# A two-helix minibinder against a MarR-type protein

We start with a 66-residue minibinder, two helices joined by a loop, which has no reliably predicted place to sit on its target. That target is an HTH marR-type domain-containing protein from Alphaproteobacteria, possibly just one domain of it.

Here is the target: MSDLETLPGHLVRRLHQISVARFACRMTQAGLDLTSVQYAAMLTLRDHPGLDQQTLAGMIAYDRVTIGGVIDRLVQKGLVSREVSPSDRRARVLLLSPLGREALDAATPLVDEVQADLLSHLTPEECELFVKLLQKTTQAGNEMSRAPLRLVARSESA

And here is the starting design: MEFTLKELRKIITALDNELEELEYRFSQSIDESEESRRIEAAIEIIDEALKKVFAERAKAIERERQ

Predicted complex (target, then binder):
């Protein structure tokens, strides 16, 4: 019989729980009202202003059914705005508000601290390898996900 | 009786974190299943409660200004 502590799926589930708890704790200590997915959405909108909601969901690998609620809460907090698309008056695009940019700037160093703390018991070489292996595994399994990663297509390169 | 800004901040944080957990569970559920519908209904209830809490925060901010 398999030892539970060697099953990758079990370890990933535990790591997710630890990551969520540490993120929430750090935001609360700083008086910032942000969840990890709210942070991810805001970061993506900083770098890709004017995405529609479904494109944003794909950019952060988030469920298309529930992304609307995430965005609604960010709008209610005054951190994101929905605007009429300049290219299609029936479409809405998402922008980071000035207040949202301030909140993102305040959160980013704290998020960096959370990531460093999460892996603090690994050597620098182990951290690099761990991240590389996670990237490889998630990239290979992407199409099996209910919410696959869908990045904005980059310029044709070859 | 009115909530303080400090109390409202804690309530918002707690509801935000609960929504994040429910939305994660929703993403793990089978599409259009009984479980996914139940989770979605819970999300709606908490979203509506959170809207009310944001309204109370706005009132509390105004009170602090005088």
């Amino acid at each position: 019989m398999s030892d539970l502590e060697t099953l990758p799926g079990h370890l990933v589930r535990r790591l997710h729980q630890i990551s969520v708890a540490r993120f929430a704790c750090r935001m609360t200590q700083a008086g910032l009202d942000l969840t990890s997915v709210q942070y991810a959405a805001m970061l993506t909108l900083r770098d890709h202003p004017g995405l529609d909601q479904q494109t944003l969901a794909g950019m952060i690998a988030y469920d298309r059914v529930t992304i609307g609620g995430v965005i609604d809460r960010l709008v209610q907090k005054g951190l994101v705005s929905r605007e009429v698309s300049p290219s299609d008056r029936r479409a809405r695009v998402l922008l980071l508000s000035p207040l949202g940019r301030e909140a993102l700037d305040a959160a980013t160093p704290l998020v960096d601290e959370v990531q460093a703390d999460l892996l603090s018991h690994l050597t620098p070489e182990e951290c690099e390898l761990f991240v590389k292996l996670l990237q490889k595994t998630t990239q290979a399994g992407n199409e099996m996900s209910r919410a696959p990663l869908r990045l904005v297509a980059r310029s044709e390169s070859a | 009786m009115e909530f303080t800004l400090k109390e409202l901040r804690k309530i918002i944080t707690a509801l935000d974190n609960e929504l994040e957990e429910l939305e994660y569970r929703f993403s793990q559920s089978i599409d259009e299943s009984e479980e996914s519908r139940r989770i979605e209904a819970a999300i709606e209830i908490i979203d509506e409660a959170l809207k009310k809490v944001f309204a109370e925060r706005a009132k509390a901010i105004e009170r602090e200004r005088q």

Every structure and outcome that follows is computed, and none has been tested at the bench. Each step applies one or more swaps to the best design so far.

## The binder's helices and loop

In step 1, provided p.Thr13Ile/p.Phe54Thr is present, the binder's predicted hold loosens. Helix 1 gains a hydrophobic side chain and helix 2 loses one, but neither design docks convincingly, so contacts offer no explanation. We keep the starting design.

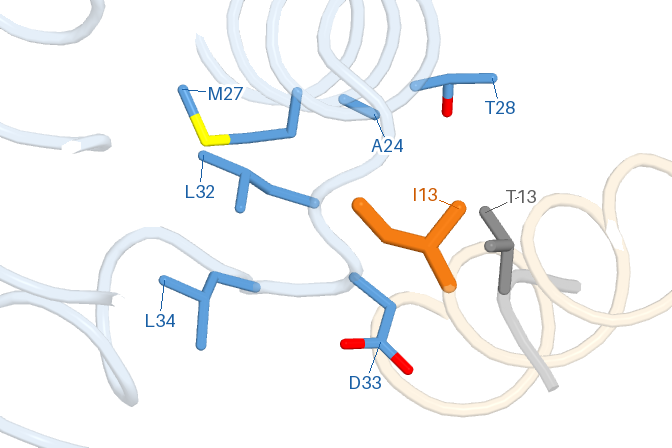
Here is p.Thr13Ile, old side chain gray and new orange, with target residues including Ala24, Met27 and Asp33 in blue. Dashes in these pictures mark polar contacts in a single prediction; a bond that most other predictions lack is treated as absent in the text.

Next, p.Phe26Leu/p.Phe54Trp is predicted to reduce affinity relative to the start. One aromatic ring goes and another grows, while the placement stays uncertain. We drop both swaps.

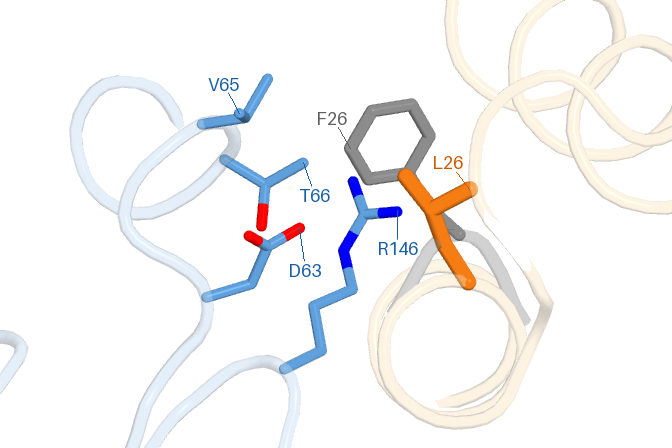
We see p.Phe26Leu with the target's Asp63, Val65, Thr66 and Arg146.

In step 3, modelled binding by p.Asp16Asn/p.Lys51Leu/p.Phe54His trails that of the start. Two charges disappear and a ring turns polar, with no dependable interface to interpret. Nothing is kept.

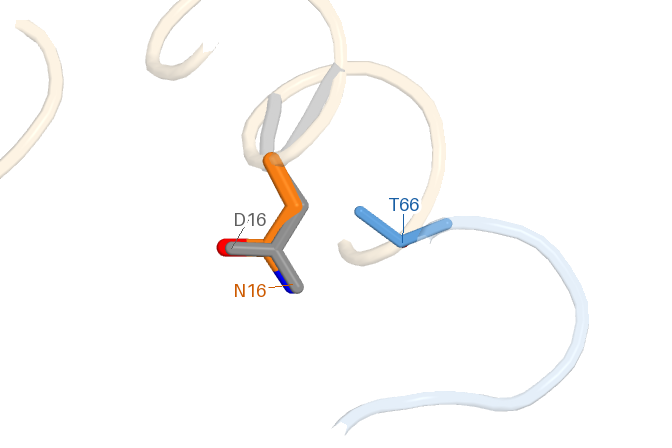
An overlay of the two designs shows p.Asp16Asn near the target's Thr66.

With p.Lys10Ala in step 4, the predicted grip stays about the same. Trimming this positive side chain from helix 1 leaves the docking unresolved, and we stay with the start.

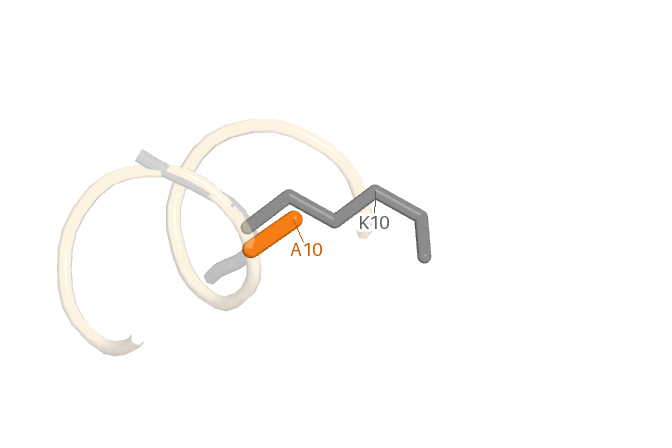
This is p.Lys10Ala, with no target residue near enough to draw.

Step 5, p.Tyr24His, is expected to lower affinity. Helix 1 gets a smaller, more polar ring, but without a trustworthy pose we cannot say why that matters. Tyrosine stays.

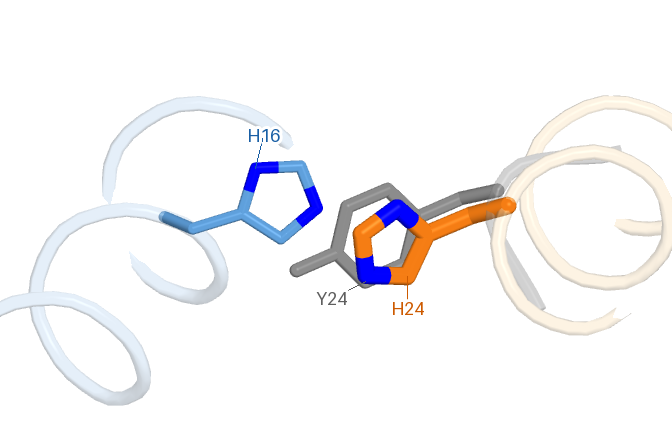
We see p.Tyr24His beside the target's His16.

In step 6, computed binding by p.Glu20Asp/p.Asp31Asn resembles that of the start. Contacts do emerge: the binder's Asp20 rests against the target's Thr35, and its loop residue Asn31 hydrogen-bonds to the target's Arg146. They bring no clear advantage, so neither swap carries forward.

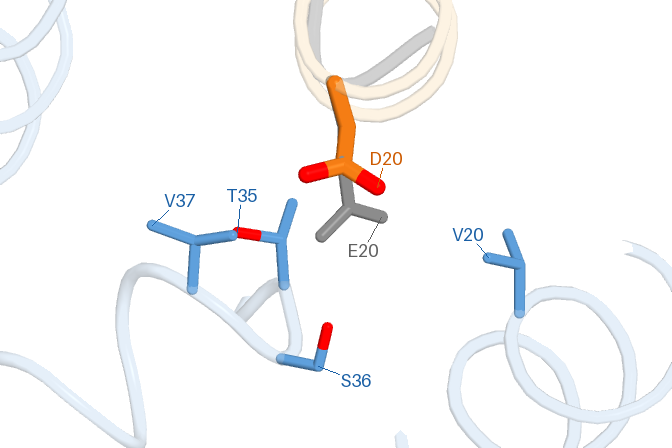
Here p.Glu20Asp appears with the target's Val20, Thr35, Ser36 and Val37.

Given p.Glu23His/p.Tyr24His in step 7, the modelled hold loosens. With these neighboring histidines on helix 1, the binder still has no settled position to explain the result. The start remains the best design so far.

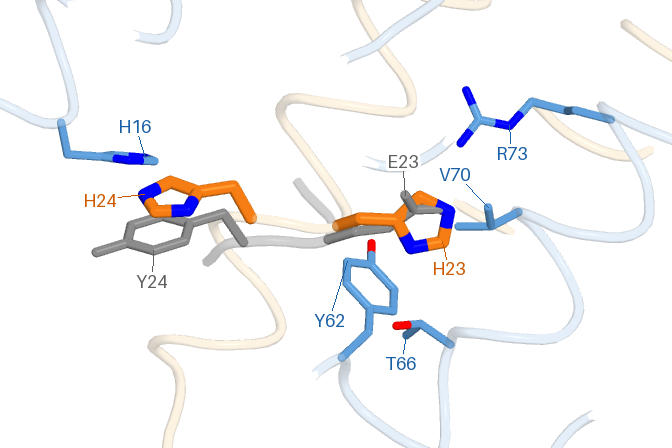
The pair p.Glu23His/p.Tyr24His is drawn with the target's His16, Tyr62, Thr66, Val70 and Arg73.

## Along the length of helix 1

Step 8, p.Arg9Thr/p.Thr13Ile/p.Glu23Tyr, is predicted to enhance affinity greatly over the start. Helix 1 now lies in a defined position. Its Thr9 meets the target's loop at Gly31 and Asp33, its Ile13 nestles against the target's Ala24, Met27 and Asp33, and its Tyr23 covers the target's Val65, Thr66 and Gly69.

Plausibly, isoleucine and tyrosine anchor the helix on two largely uncharged patches. We cannot credit any single swap, and Ile13 did not rescue step 1 in different company. All three carry forward.

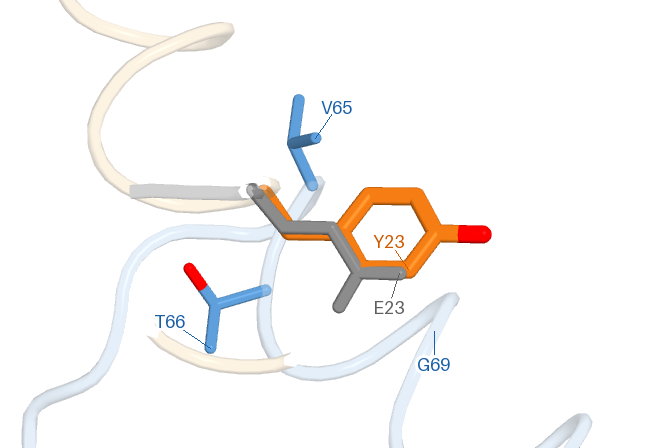
An overlay of the two designs shows p.Glu23Tyr with the target's Val65, Thr66 and Gly69.

In step 9, predicted binding by p.Ile13Ala/p.Ser27Asn falls far behind the best design so far. The defined pose is lost. Alanine probably cannot fill isoleucine's place against the target's Ala24 and Met27, although asparagine may also fit poorly where the binder's Ser27 touched the target's Val65. We discard both.

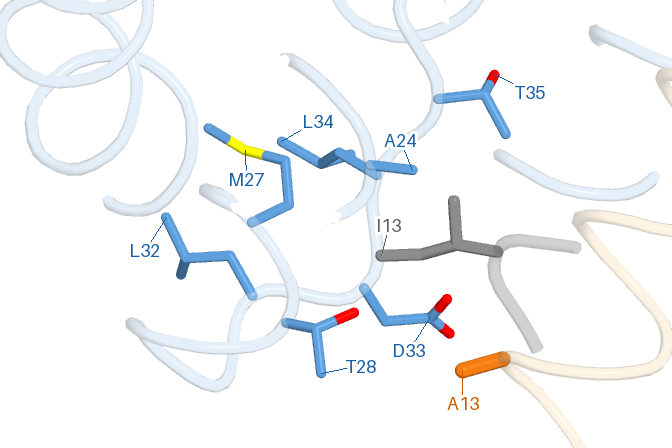
We see p.Ile13Ala among target residues including Ala24, Met27 and Asp33.

Provided p.Tyr24His/p.Phe54Thr is present in step 10, the predicted hold tightens. The binder's His24 keeps tyrosine's backbone hydrogen bond to the target's Thr66 and adds a hydrogen bond to the target's Asp63, a natural partner for a histidine donor. On helix 2, Phe54 leaned on the target's Lys77, whereas Thr54 only grazes the target's Arg73.

Both swaps are kept. Notice that each appeared earlier in a losing variant, which suggests that their value depends on the binder already being positioned.

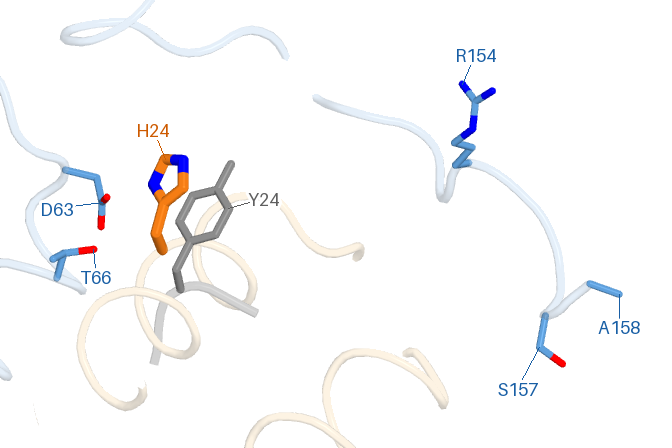
Here is p.Tyr24His with target residues including Asp63 and Thr66.

## Around the target's Asp33 and Thr35

Step 11, p.Asn17Glu/p.Arg57Lys, is expected to raise affinity over the best design so far. The binder's Glu17 touches the target's Thr35, as asparagine did. Its Lys57 preserves arginine's salt bridge to the target's Asp33 and hydrogen bond to the target's Gly31 backbone, though it no longer presses against that aspartate.

Elsewhere, the binder's Lys6 reaches the target's Gln29 and its Thr9 reaches the target's Thr28 and Leu32, while its Ser27 lets go of the target's Asp63. The local contacts hardly explain the gain, so a small resettling may be responsible. We keep both swaps.

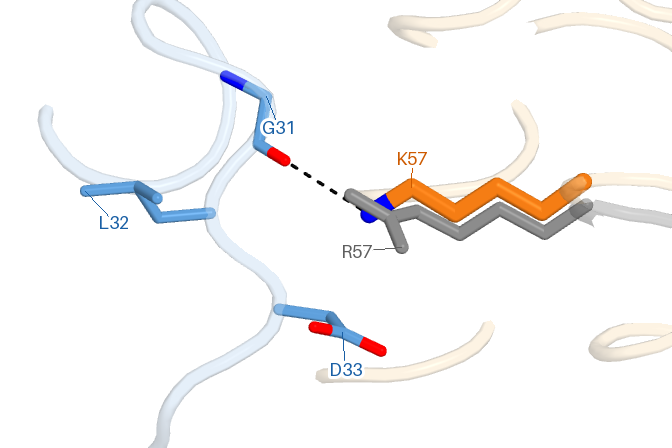
We see p.Arg57Lys beside the target's Gly31, Leu32 and Asp33.

In step 12, modelled binding by p.Ile12Glu trails the best design so far by a wide margin. Isoleucine lay against the target's Asp33, and glutamate puts a second negative charge there. It gains a salt bridge to the target's Arg73, but the contact changes at the binder's Lys6, Thr9 and Ser27 reverse. Repulsion probably outweighs the new bridge, and isoleucine stays.

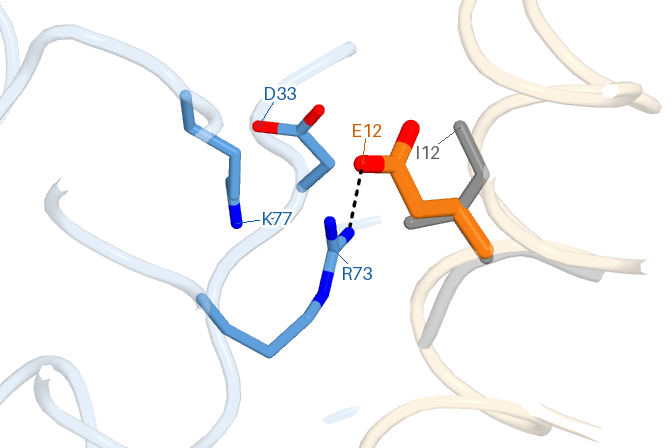
Here p.Ile12Glu appears with the target's Asp33, Arg73 and Lys77.

With p.Glu20Gln/p.Lys57Arg in step 13, the computed grip loosens sharply, and the docking becomes uncertain. The binder's Glu20 had hydrogen-bonded to the target's Thr35 and lain against the target's Val37 and Val70. Since arginine at binder position 57 previously made the same polar contacts as lysine, losing glutamate's charged acceptor is the likelier cause, though this step doesn't isolate it. Neither swap survives.

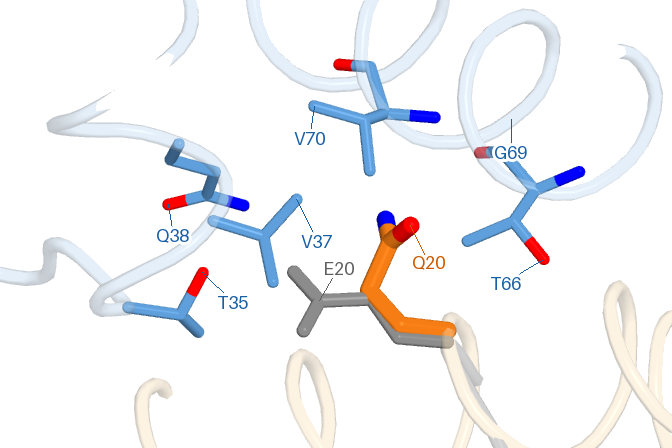
An overlay shows p.Glu20Gln with target residues including Thr35, Val37 and Val70.

## Around the target's Arg73

Step 14, p.Asp16Leu/p.His24Asn, is predicted to reduce affinity severely, and again no reliable pose remains. The binder's Asp16 had formed salt bridges with the target's Arg73 and Lys77 and a hydrogen bond with the target's Gln38. A leucine side chain can do none of that. Asparagine may also fail to reproduce histidine's bond to the target's Asp63, so either swap could contribute. We drop both.

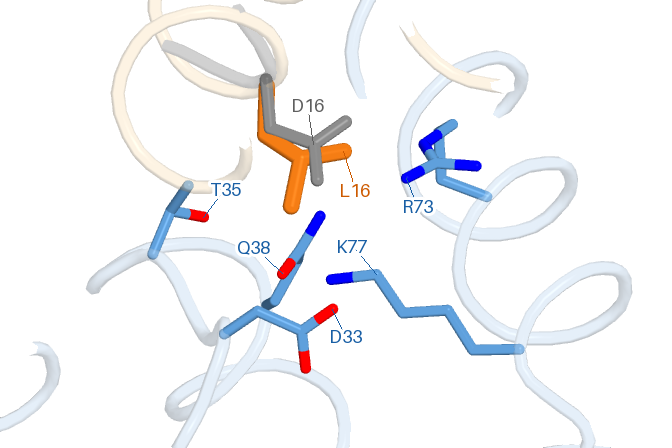
An overlay shows p.Asp16Leu with target residues including Gln38, Arg73 and Lys77.

In step 15, predicted binding by p.Leu50Ala surpasses that of the best design so far. Alanine still touches the target's Arg73, and the binder's Thr54 now hydrogen-bonds to that arginine. The binder's Lys51 also meets the target's Gln76, while its Thr9 leaves the target's Thr28. The smaller side chain seems to let helix 2 settle more snugly, and it carries forward.

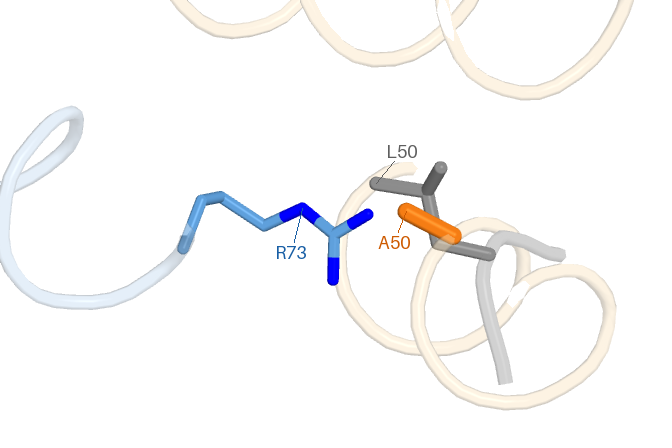
We see p.Leu50Ala next to the target's Arg73.

Given p.Ile12Arg/p.Lys51Leu in step 16, the expected hold becomes far looser. The binder's Arg12 keeps contact with the target's Asp33 and hydrogen-bonds to the target's Gln76, but brings positive charge close to the target's Arg73 and Lys77. Arg73 trades its salt bridge with the binder's Asp16 for one with the binder's Asp47, and parts from the binder's Ala50.

Leucine touches the target's Gln76 just as lysine did, so the crowding of positive charges is the more plausible cause. Both swaps are rejected.

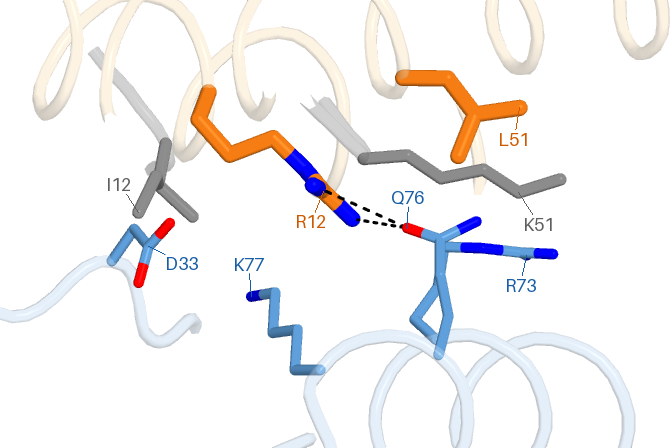
The pair p.Ile12Arg/p.Lys51Leu is drawn with the target's Asp33, Arg73, Gln76 and Lys77.

## The whole interface

The best design overall comes from step 15 and carries p.Arg9Thr/p.Thr13Ile/p.Asn17Glu/p.Glu23Tyr/p.Tyr24His/p.Leu50Ala/p.Phe54Thr/p.Arg57Lys. Its interface is modelled with confidence, and it is predicted to bind far better than the start.

Here is its sequence: MEFTLKELTKIIIALDEELEELYHRFSQSIDESEESRRIEAAIEIIDEAAKKVTAEKAKAIERERQ

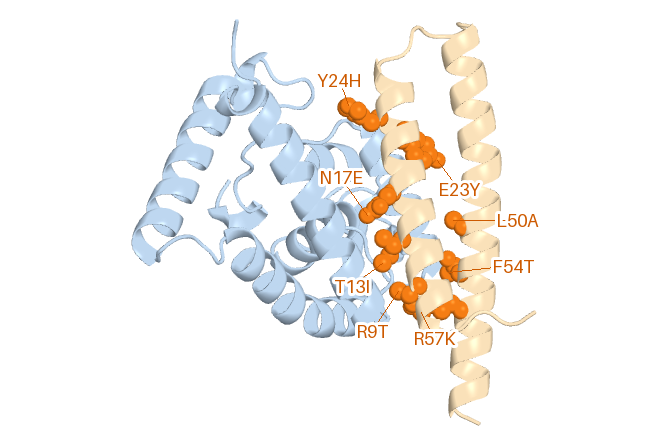
The whole final complex shows the target in pale blue and the binder in pale orange, with side chains that differ from the start as orange spheres.

So what does this target want? The predictions favor a binder whose first helix carries most of the interface, with packing side chains flanking an acidic middle. Hydrophobic Ile13 sits on the target's Ala24 and Met27, and aromatic Tyr23 on its Val65, Thr66 and Gly69. Between them, the binder's Asp16 pairs with the target's Arg73 and Lys77, and the binder's Glu20 bonds to the target's Thr35. At the edges, a compact Thr9 meets the target's loop and His24 offers a hydrogen bond to the target's Asp63. These preferences are largely inferred from swaps made together.

On helix 2, the predictions favor a small Ala50 and a polar Thr54 beside the target's Arg73, with a positive Lys57 facing the target's Asp33.

They argue against shrinking binder position 13 or neutralizing positions 16 and 20. They also favor an uncharged side chain such as isoleucine at binder position 12, which lies between the target's acidic Asp33 and its basic Arg73 and Lys77, where either charge finds a neighbor that repels it.